# Design review: a minibinder for an acetolactate synthase regulatory domain

The target, acetolactate synthase 3 regulatory subunit domain protein from Chromatiales: MNHTLRMTIQKVEGAIIRLLGLIERRGFSVTGMNAHADEAAQRVEITVHVNSSGRSIETLAKQIEKLYDVHSVACLTAAEPRPVLKESVAC

The starting binder, 82 residues long: GIKFSEDDVQYVDSSKDGDYYRYVAFAKKGDENYLLILRVDENDNIISAQIIPVDNAEALFDYNKKRKELKRKFIKLLKKVQ

Modelled complex:
Amino acid sequence: MNHTLRMTIQKVEGAIIRLLGLIERRGFSVTGMNAHADEAAQRVEITVHVNSSGRSIETLAKQIEKLYDVHSVACLTAAEPRPVLKESVAC
Amino acid sequence: GIKFSEDDVQYVDSSKDGDYYRYVAFAKKGDENYLLILRVDENDNIISAQIIPVDNAEALFDYNKKRKELKRKFIKLLKKVQ
Repeated sequence: MNHTLRMTIQKVEGAIIRLLGLIERRGFSVTGMNAHADEAAQRVEITVHVNSSGRSIETLAKQIEKLYDVHSVACLTAAEPRPVLKESVAC
Repeated sequence: GIKFSEDDVQYVDSSKDGDYYRYVAFAKKGDENYLLILRVDENDNIISAQIIPVDNAEALFDYNKKRKELKRKFIKLLKKVQ
């Protein structure tokens, strides 16, 4: 099942690797990411595309909100346009 | 597929997650930006490798440019999958 999360995070060291770690520990795979910096607020707006089998995206979103560097999180519907994904490599 | 040289990799971070290490790198090739993720066991065997397209990602990584030793380790690992 594919999902899209949109979040605003503080621009701090380690924020991305902590986010990716939480997503993976909860059984989701990241399939794409887009970022837009808000320089005035020192924040980054991130759209993350994830995939899982049978995991609750709402539970994941609530867990992401609890990260101290995360300002907000929203789950976007599957009807929204998605960016074209680039090639993936697996071992 | 796409391949990355040492000069393409701009920033690297790592963390340990249970039984494995996760390396996350920002890479730039021409005008394209990528997030590279390697999962590695305790013996440096590659469990998985991902290339994730990203847009406007430079703002995410400005703050962590100093880790030359980590970058060297990441490049060694990356060569195993390329």

The site covered a target helix (A15 to R25), the loop before it (K11 to G14) and nearby strands, chiefly V30 to A37. The starting binder laid its sheet across the helix, paired its fourth strand with the target's strand at A35, and extended a loop toward target E13 and V44. All structures and effects described here came from a prediction model, and real binding may differ.

## The sheet facing the target helix

The first mutant was D17E, in the binder's first strand, where the aspartate lay against target R25 and formed a salt bridge with it. The predicted hold on the target was neither tighter nor looser. Glutamate kept the bridge without the close packing, suggesting that either acid could reach the arginine. The starting design remained the running best.

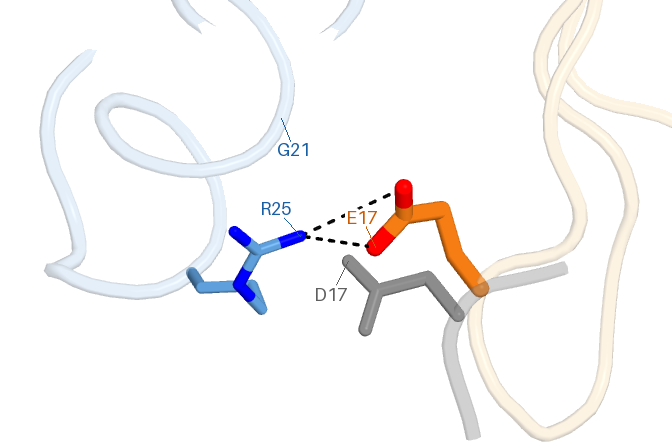
D17E near target G21 and R25, with the old side chain gray, the new one orange and target residues blue. In every panel, a dashed line is a polar contact in that particular model; the discussion ignores those that don't recur across predictions.

Y20K replaced a tyrosine in the binder's second strand that had no lasting contact with the target. The change had no effect on predicted binding and was not kept. Lysine also stayed clear of the target, so its positive charge apparently found no partner.

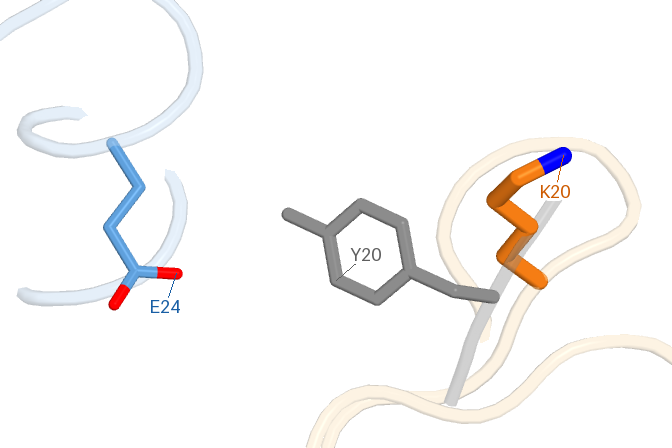
Y20K near target E24.

I37M changed a residue in the binder's third strand that rested on target L20. After it, the binder was predicted to hold on more tightly, and this mutant became the running best. Methionine kept L20 and also reached target E24. Elsewhere, binder F26 met target I16 and M33, and binder A59 met target H36. A longer, flexible nonpolar chain probably fitted the helix surface better than branched isoleucine, letting its neighbors settle too.

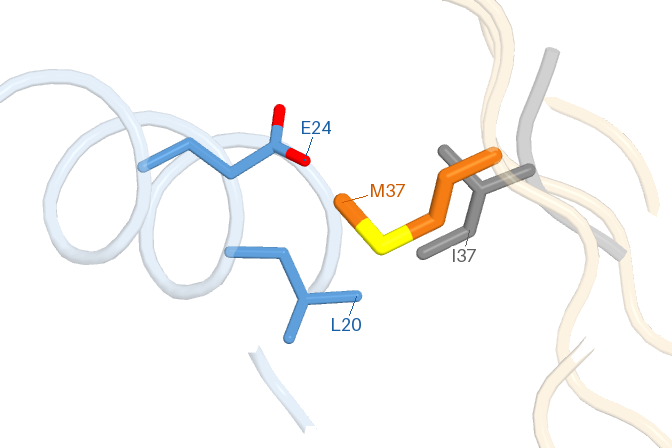
I37M with target L20 and E24.

## The loop and the strands around it

N56E altered a binder loop residue that held the backbone of target A35 through both its own backbone and its side chain. Modelled affinity slipped, and the change was dropped. Glutamate retained only the backbone pairing. Losing the side-chain hydrogen bond was a plausible cause, since an ionized carboxylate cannot donate one as an amide can. New contacts between binder Y63 and target E13 did not compensate.

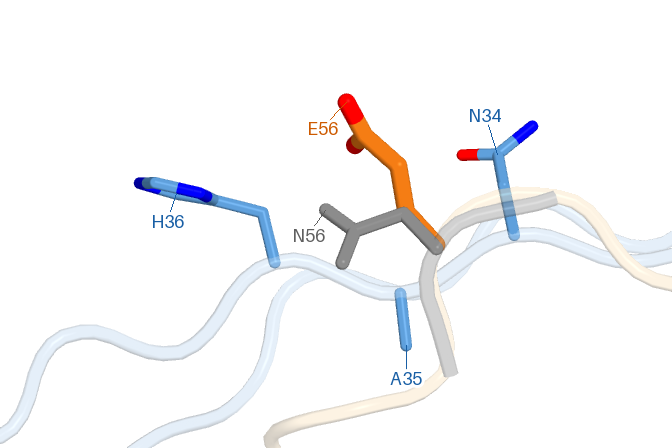
N56E beside target N34, A35 and H36.

Y63F removed the hydroxyl from a binder loop tyrosine that, in the running best, touched target K11, V12 and I16. It yielded a binder predicted to grip far more firmly, which became the running best. The ring kept K11 and I16 but traded V12 for A15 and V44, while binder L60 reached target I46 and binder N64 reached target E13. Without a polar group that is costly to bury, the ring could probably sit deeper between the target's helix and sheet.

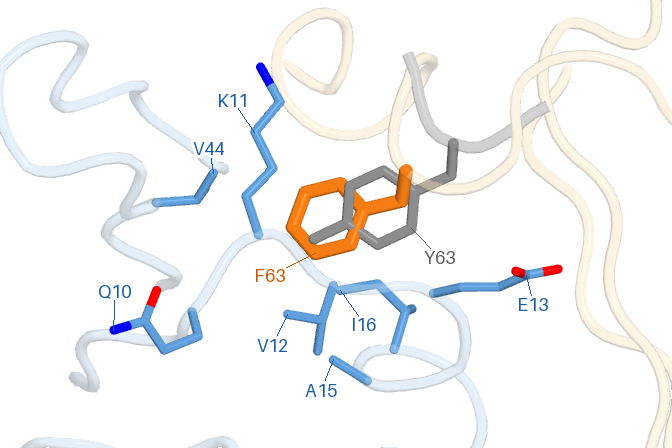
Y63F among target K11, V12, A15, I16 and V44.

S15A replaced a serine in the binder's first strand that only grazed target I17. It seemed inconsequential for predicted binding and was not carried forward. Alanine made fuller contact with I17, but so small a side chain presumably buried little extra surface.

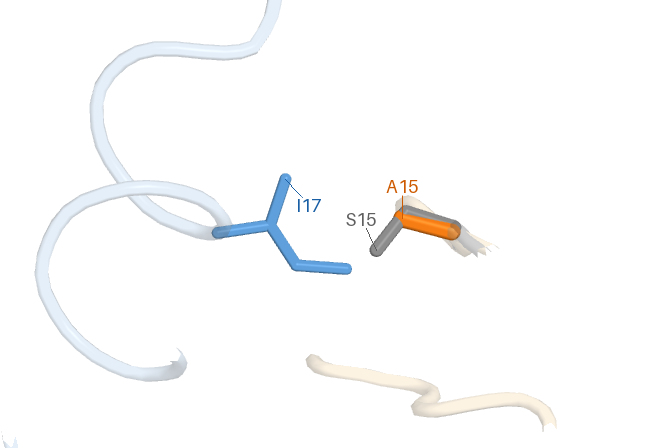
S15A beside target I17.

The next mutant was D17E+A57V. Binder D17 still leaned on target R25 and paired with its charge, while A57, in the binder's loop, had no regular partner. The computed hold was tighter, and both changes entered the running best. E17 preserved the interactions with R25, and V57 now covered target M33 and N34. Binder M37 added target V30, and binder K65 made a backbone hydrogen bond to target E13, although the sheet lost some packing on the helix. Because D17E alone had been neutral in the starting design, valine's added nonpolar surface was the likelier cause, though A57V was never tried alone.

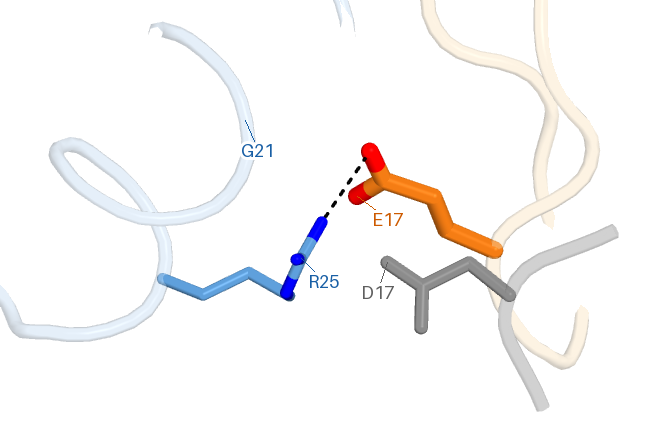
D17E, from D17E+A57V, near target G21 and R25.

Y11F+P53L changed a first-strand binder tyrosine lying on target I16 and a fourth-strand proline that brushed target T31 and G32. The pair left predicted binding where it was, and neither was kept. F11 still met I16, and L53 remained marginal, while the hydrogen bond from binder K65 disappeared. The tyrosine's hydroxyl looked dispensable, and leucine seemed to find little to cover.

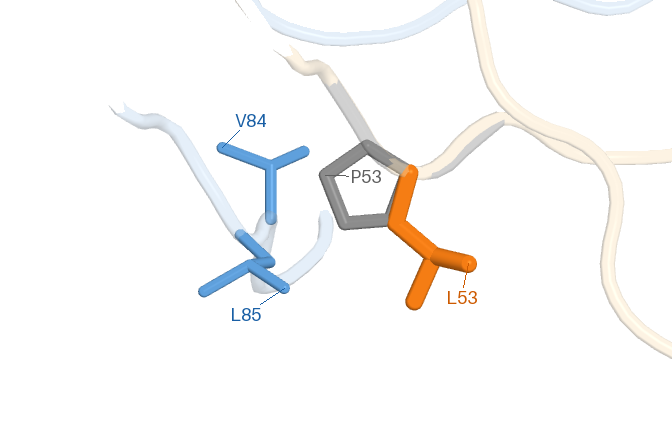
P53L, from Y11F+P53L, near target V84 and L85.

V81F enlarged a residue near the end of the binder's C-terminal helix that did not engage the target. Afterward the binder was expected to hold on about as tightly as the running best, which stayed in place. Phenylalanine formed no lasting contact either, probably because the position lay outside the interface.

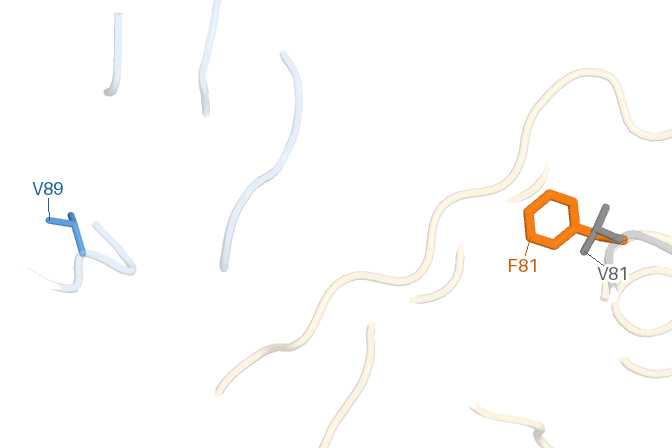
V81F near target V89.

## The paired strand and its neighbors

In Y11F+V54W, binder Y11 had been touching target I16, and V54, in the binder's fourth strand, had been resting on target M33. Predicted affinity fell sharply, and the mutant was discarded. W54 still touched M33, but F11 left I16, binder F26 left M33, and binder E17 no longer lay against target R25. Y11F had been tolerated alongside P53L, so suspicion fell on the tryptophan, whose bulk may have wedged the sheet away from the target.

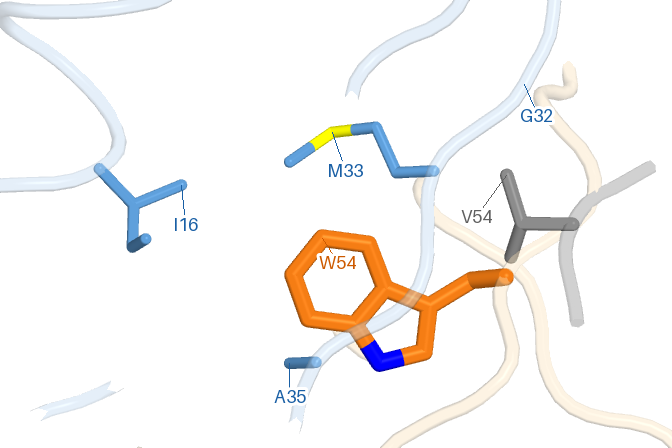
V54W, from Y11F+V54W, with target I16, G32, M33 and A35.

Y11L+A59W combined another change to the binder tyrosine on target I16 with one to a loop alanine nestled against target A35, H36 and A37. The resulting binder gripped far less firmly in the model and was set aside. L11 lost I16, while W59 reached further, to target K11 and V44. The binder moved on the target, gaining hydrogen bonds along the paired strand but losing contacts with target I17 and R25. Tryptophan may have levered it out of position, or leucine may have been too short; the two effects could not be separated.

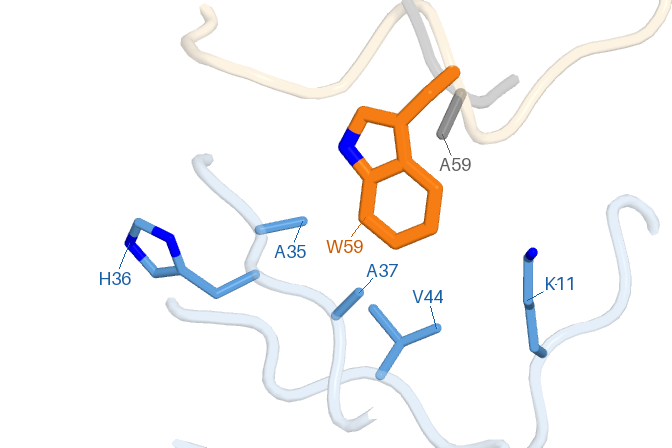
A59W, from Y11L+A59W, with target K11, A35, H36, A37 and V44 and the old binder superimposed on the new pose.

N56D returned to the binder asparagine beside target A35, which by now bonded to it only through the backbone. The change seemed immaterial to computed binding and was not adopted. Aspartate kept that pairing. Negative charge alone was therefore unlikely to explain N56E: glutamate's length may have mattered, or the side-chain bond that existed then and was now already absent.

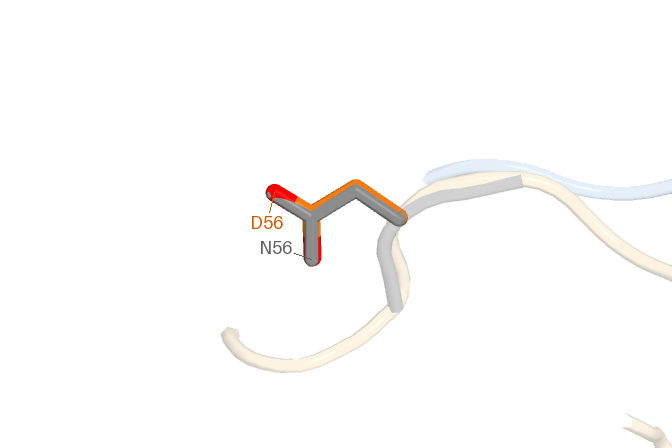
N56D, with no target residue close enough to be drawn.

## The helix face and the pocket beside it

V24Y+F63L changed a second-strand binder valine that touched target I17, together with the loop phenylalanine enclosed by target I9, Q10, K11, A15, I16 and V44. The predicted hold was far looser, and neither change was retained. Y24 added target L20 and a hydrogen bond to target E24, but binder M37 lost L20. L63 kept K11 and I16 and picked up V12, giving up the rest of the pocket. An underfilled pocket and crowding on the helix were both plausible, and neither change was tested alone.

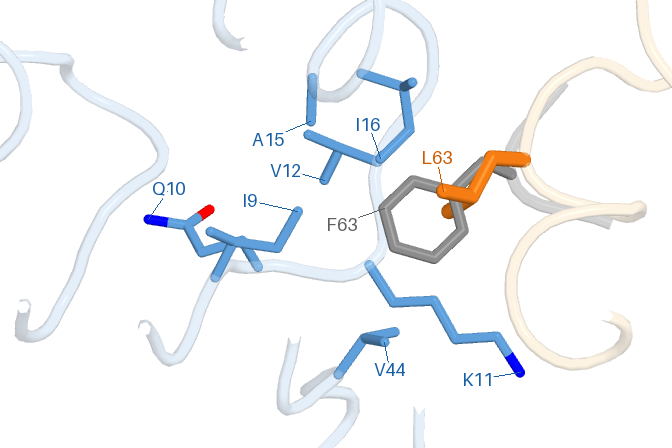
F63L, from V24Y+F63L, among target I9, Q10, K11, V12, A15, I16 and V44.

K28E+N64A reversed the charge of a second-strand binder lysine with no target partner and shortened a loop asparagine that touched target E13 and hydrogen-bonded to the backbone of target G14. Together they had no effect on modelled binding, so the running best stood. E28 remained unengaged, A64 only skimmed E13, and the K65 hydrogen bond went too. These polar contacts may have been worth little, or were offset as binder V24 met target L20 and binder D62 met target K11.

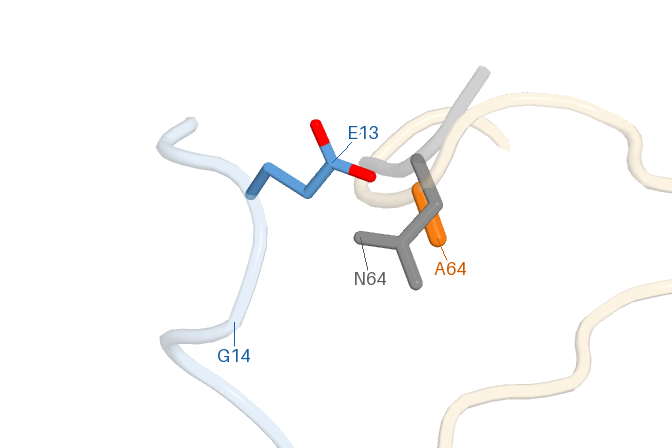
N64A, from K28E+N64A, beside target E13 and G14.

Y20W enlarged the second-strand binder tyrosine, which now just grazed target R25. After it, the binder was predicted to hold on about as tightly as the running best, and the change was left out. Tryptophan found no stable contact. Nearby, binder R39 formed a salt bridge with target E24, while binder M37 lost target L20 and V30. As with lysine, the position appeared too peripheral to matter.

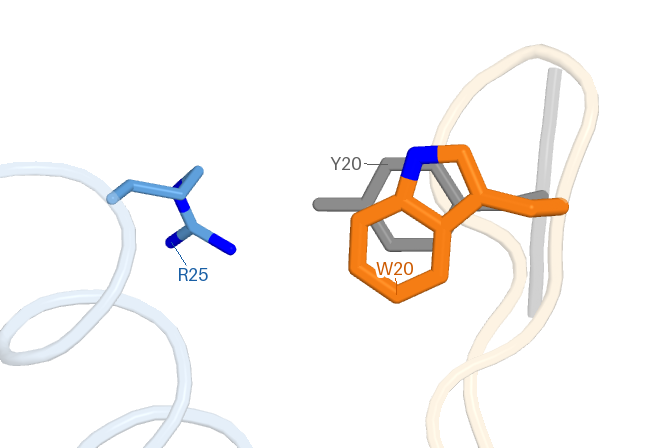
Y20W near target R25.

## Around target M33

V54Y put a ring in place of the binder valine on target M33, with no accompanying change. Computed affinity dropped steeply, and the mutant was rejected. Tyrosine touched both M33 and A35 of the target, but the binder shifted, pulling its Y11 off target I16 and loosening its E17 from target R25. This supported the inference that bulk here disturbed the seating of the whole sheet.

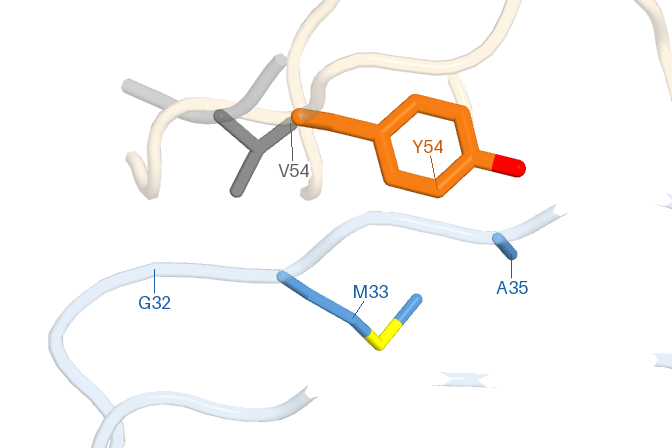
V54Y with target G32, M33 and A35.

Q50M+L60F replaced a fourth-strand binder glutamine hydrogen-bonded to target E24 and a loop leucine set among target I16, A35, V44 and I46. The mutant was expected to grip just as firmly as the running best and did not replace it. M50 lost the hydrogen bond and scarcely reached E24. F60 kept the leucine's partners and added target M33, while binder V57 and A59 each gave up some packing. The hydrophobic patch apparently had room for a ring, though gains and losses may have cancelled.

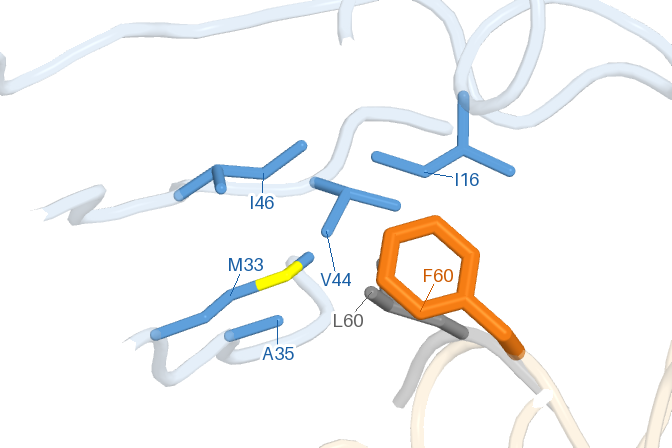
L60F, from Q50M+L60F, among target I16, M33, A35, V44 and I46.

V54M exchanged the binder valine on target M33 for a longer, unbranched side chain. It appeared strongly unfavorable to predicted binding and was not kept. Methionine still touched M33, but binder Y11 again lost target I16, and binder E17 again lost its packing against target R25. Even a flexible chain was not accommodated, suggesting that the position needed valine's compact size, perhaps along with the branching that suits a strand.

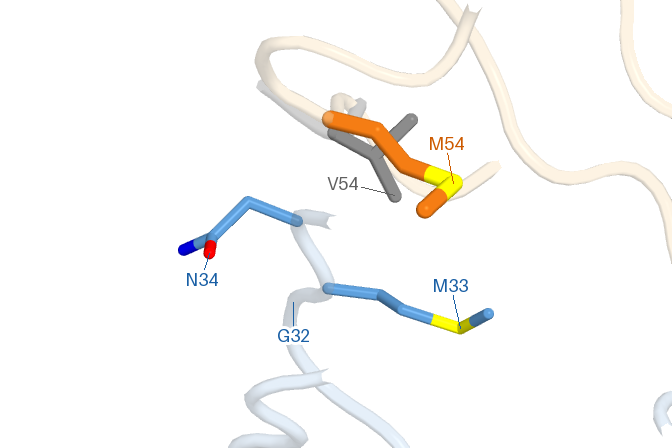
V54M with target G32, M33 and N34.

## The design and what the target wants

The best design overall carried D17E+I37M+A57V+Y63F. It was predicted to bind far better than the start, with a confidently modelled interface.

Its sequence: GIKFSEDDVQYVDSSKEGDYYRYVAFAKKGDENYLLMLRVDENDNIISAQIIPVDNVEALFDFNKKRKELKRKFIKLLKKVQ

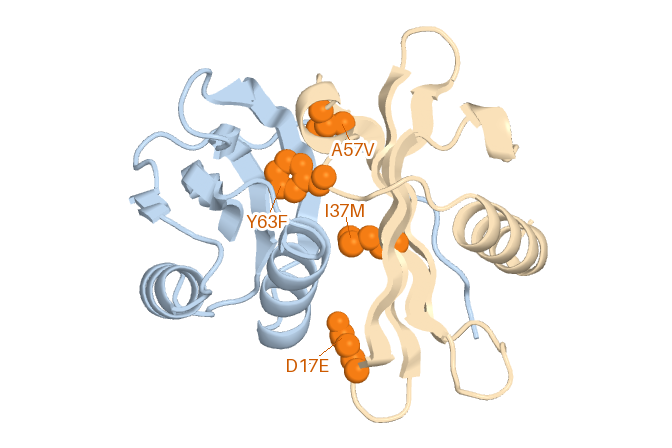
The final complex, with the target pale blue, the binder pale orange and side chains that differ from the start as orange spheres.

The predictions favored a closely fitted nonpolar interface beside a backbone pairing with target M33 and A35. The clearest preference was phenylalanine at binder position 63, filling the pocket near target A15, I16 and V44 without a hydroxyl. Methionine at binder 37 suited target L20 and E24, and valine at binder 57 probably helped by covering target M33 and N34. Binder 60 accepted leucine or phenylalanine, an aromatic at binder 11 maintained contact with target I16, and either acid at binder 17 paired with target R25. The changes tried at binder 15, 20, 28 and 81 offered nothing.

Above all, the predictions favored keeping valine at binder 54, since every larger replacement came with a large loss. They also argued against glutamate at binder 56 and, with the blame unassigned, against Y11L+A59W and V24Y+F63L. Extra contacts from a bulky side chain did not make up for unseating the rest of the binder.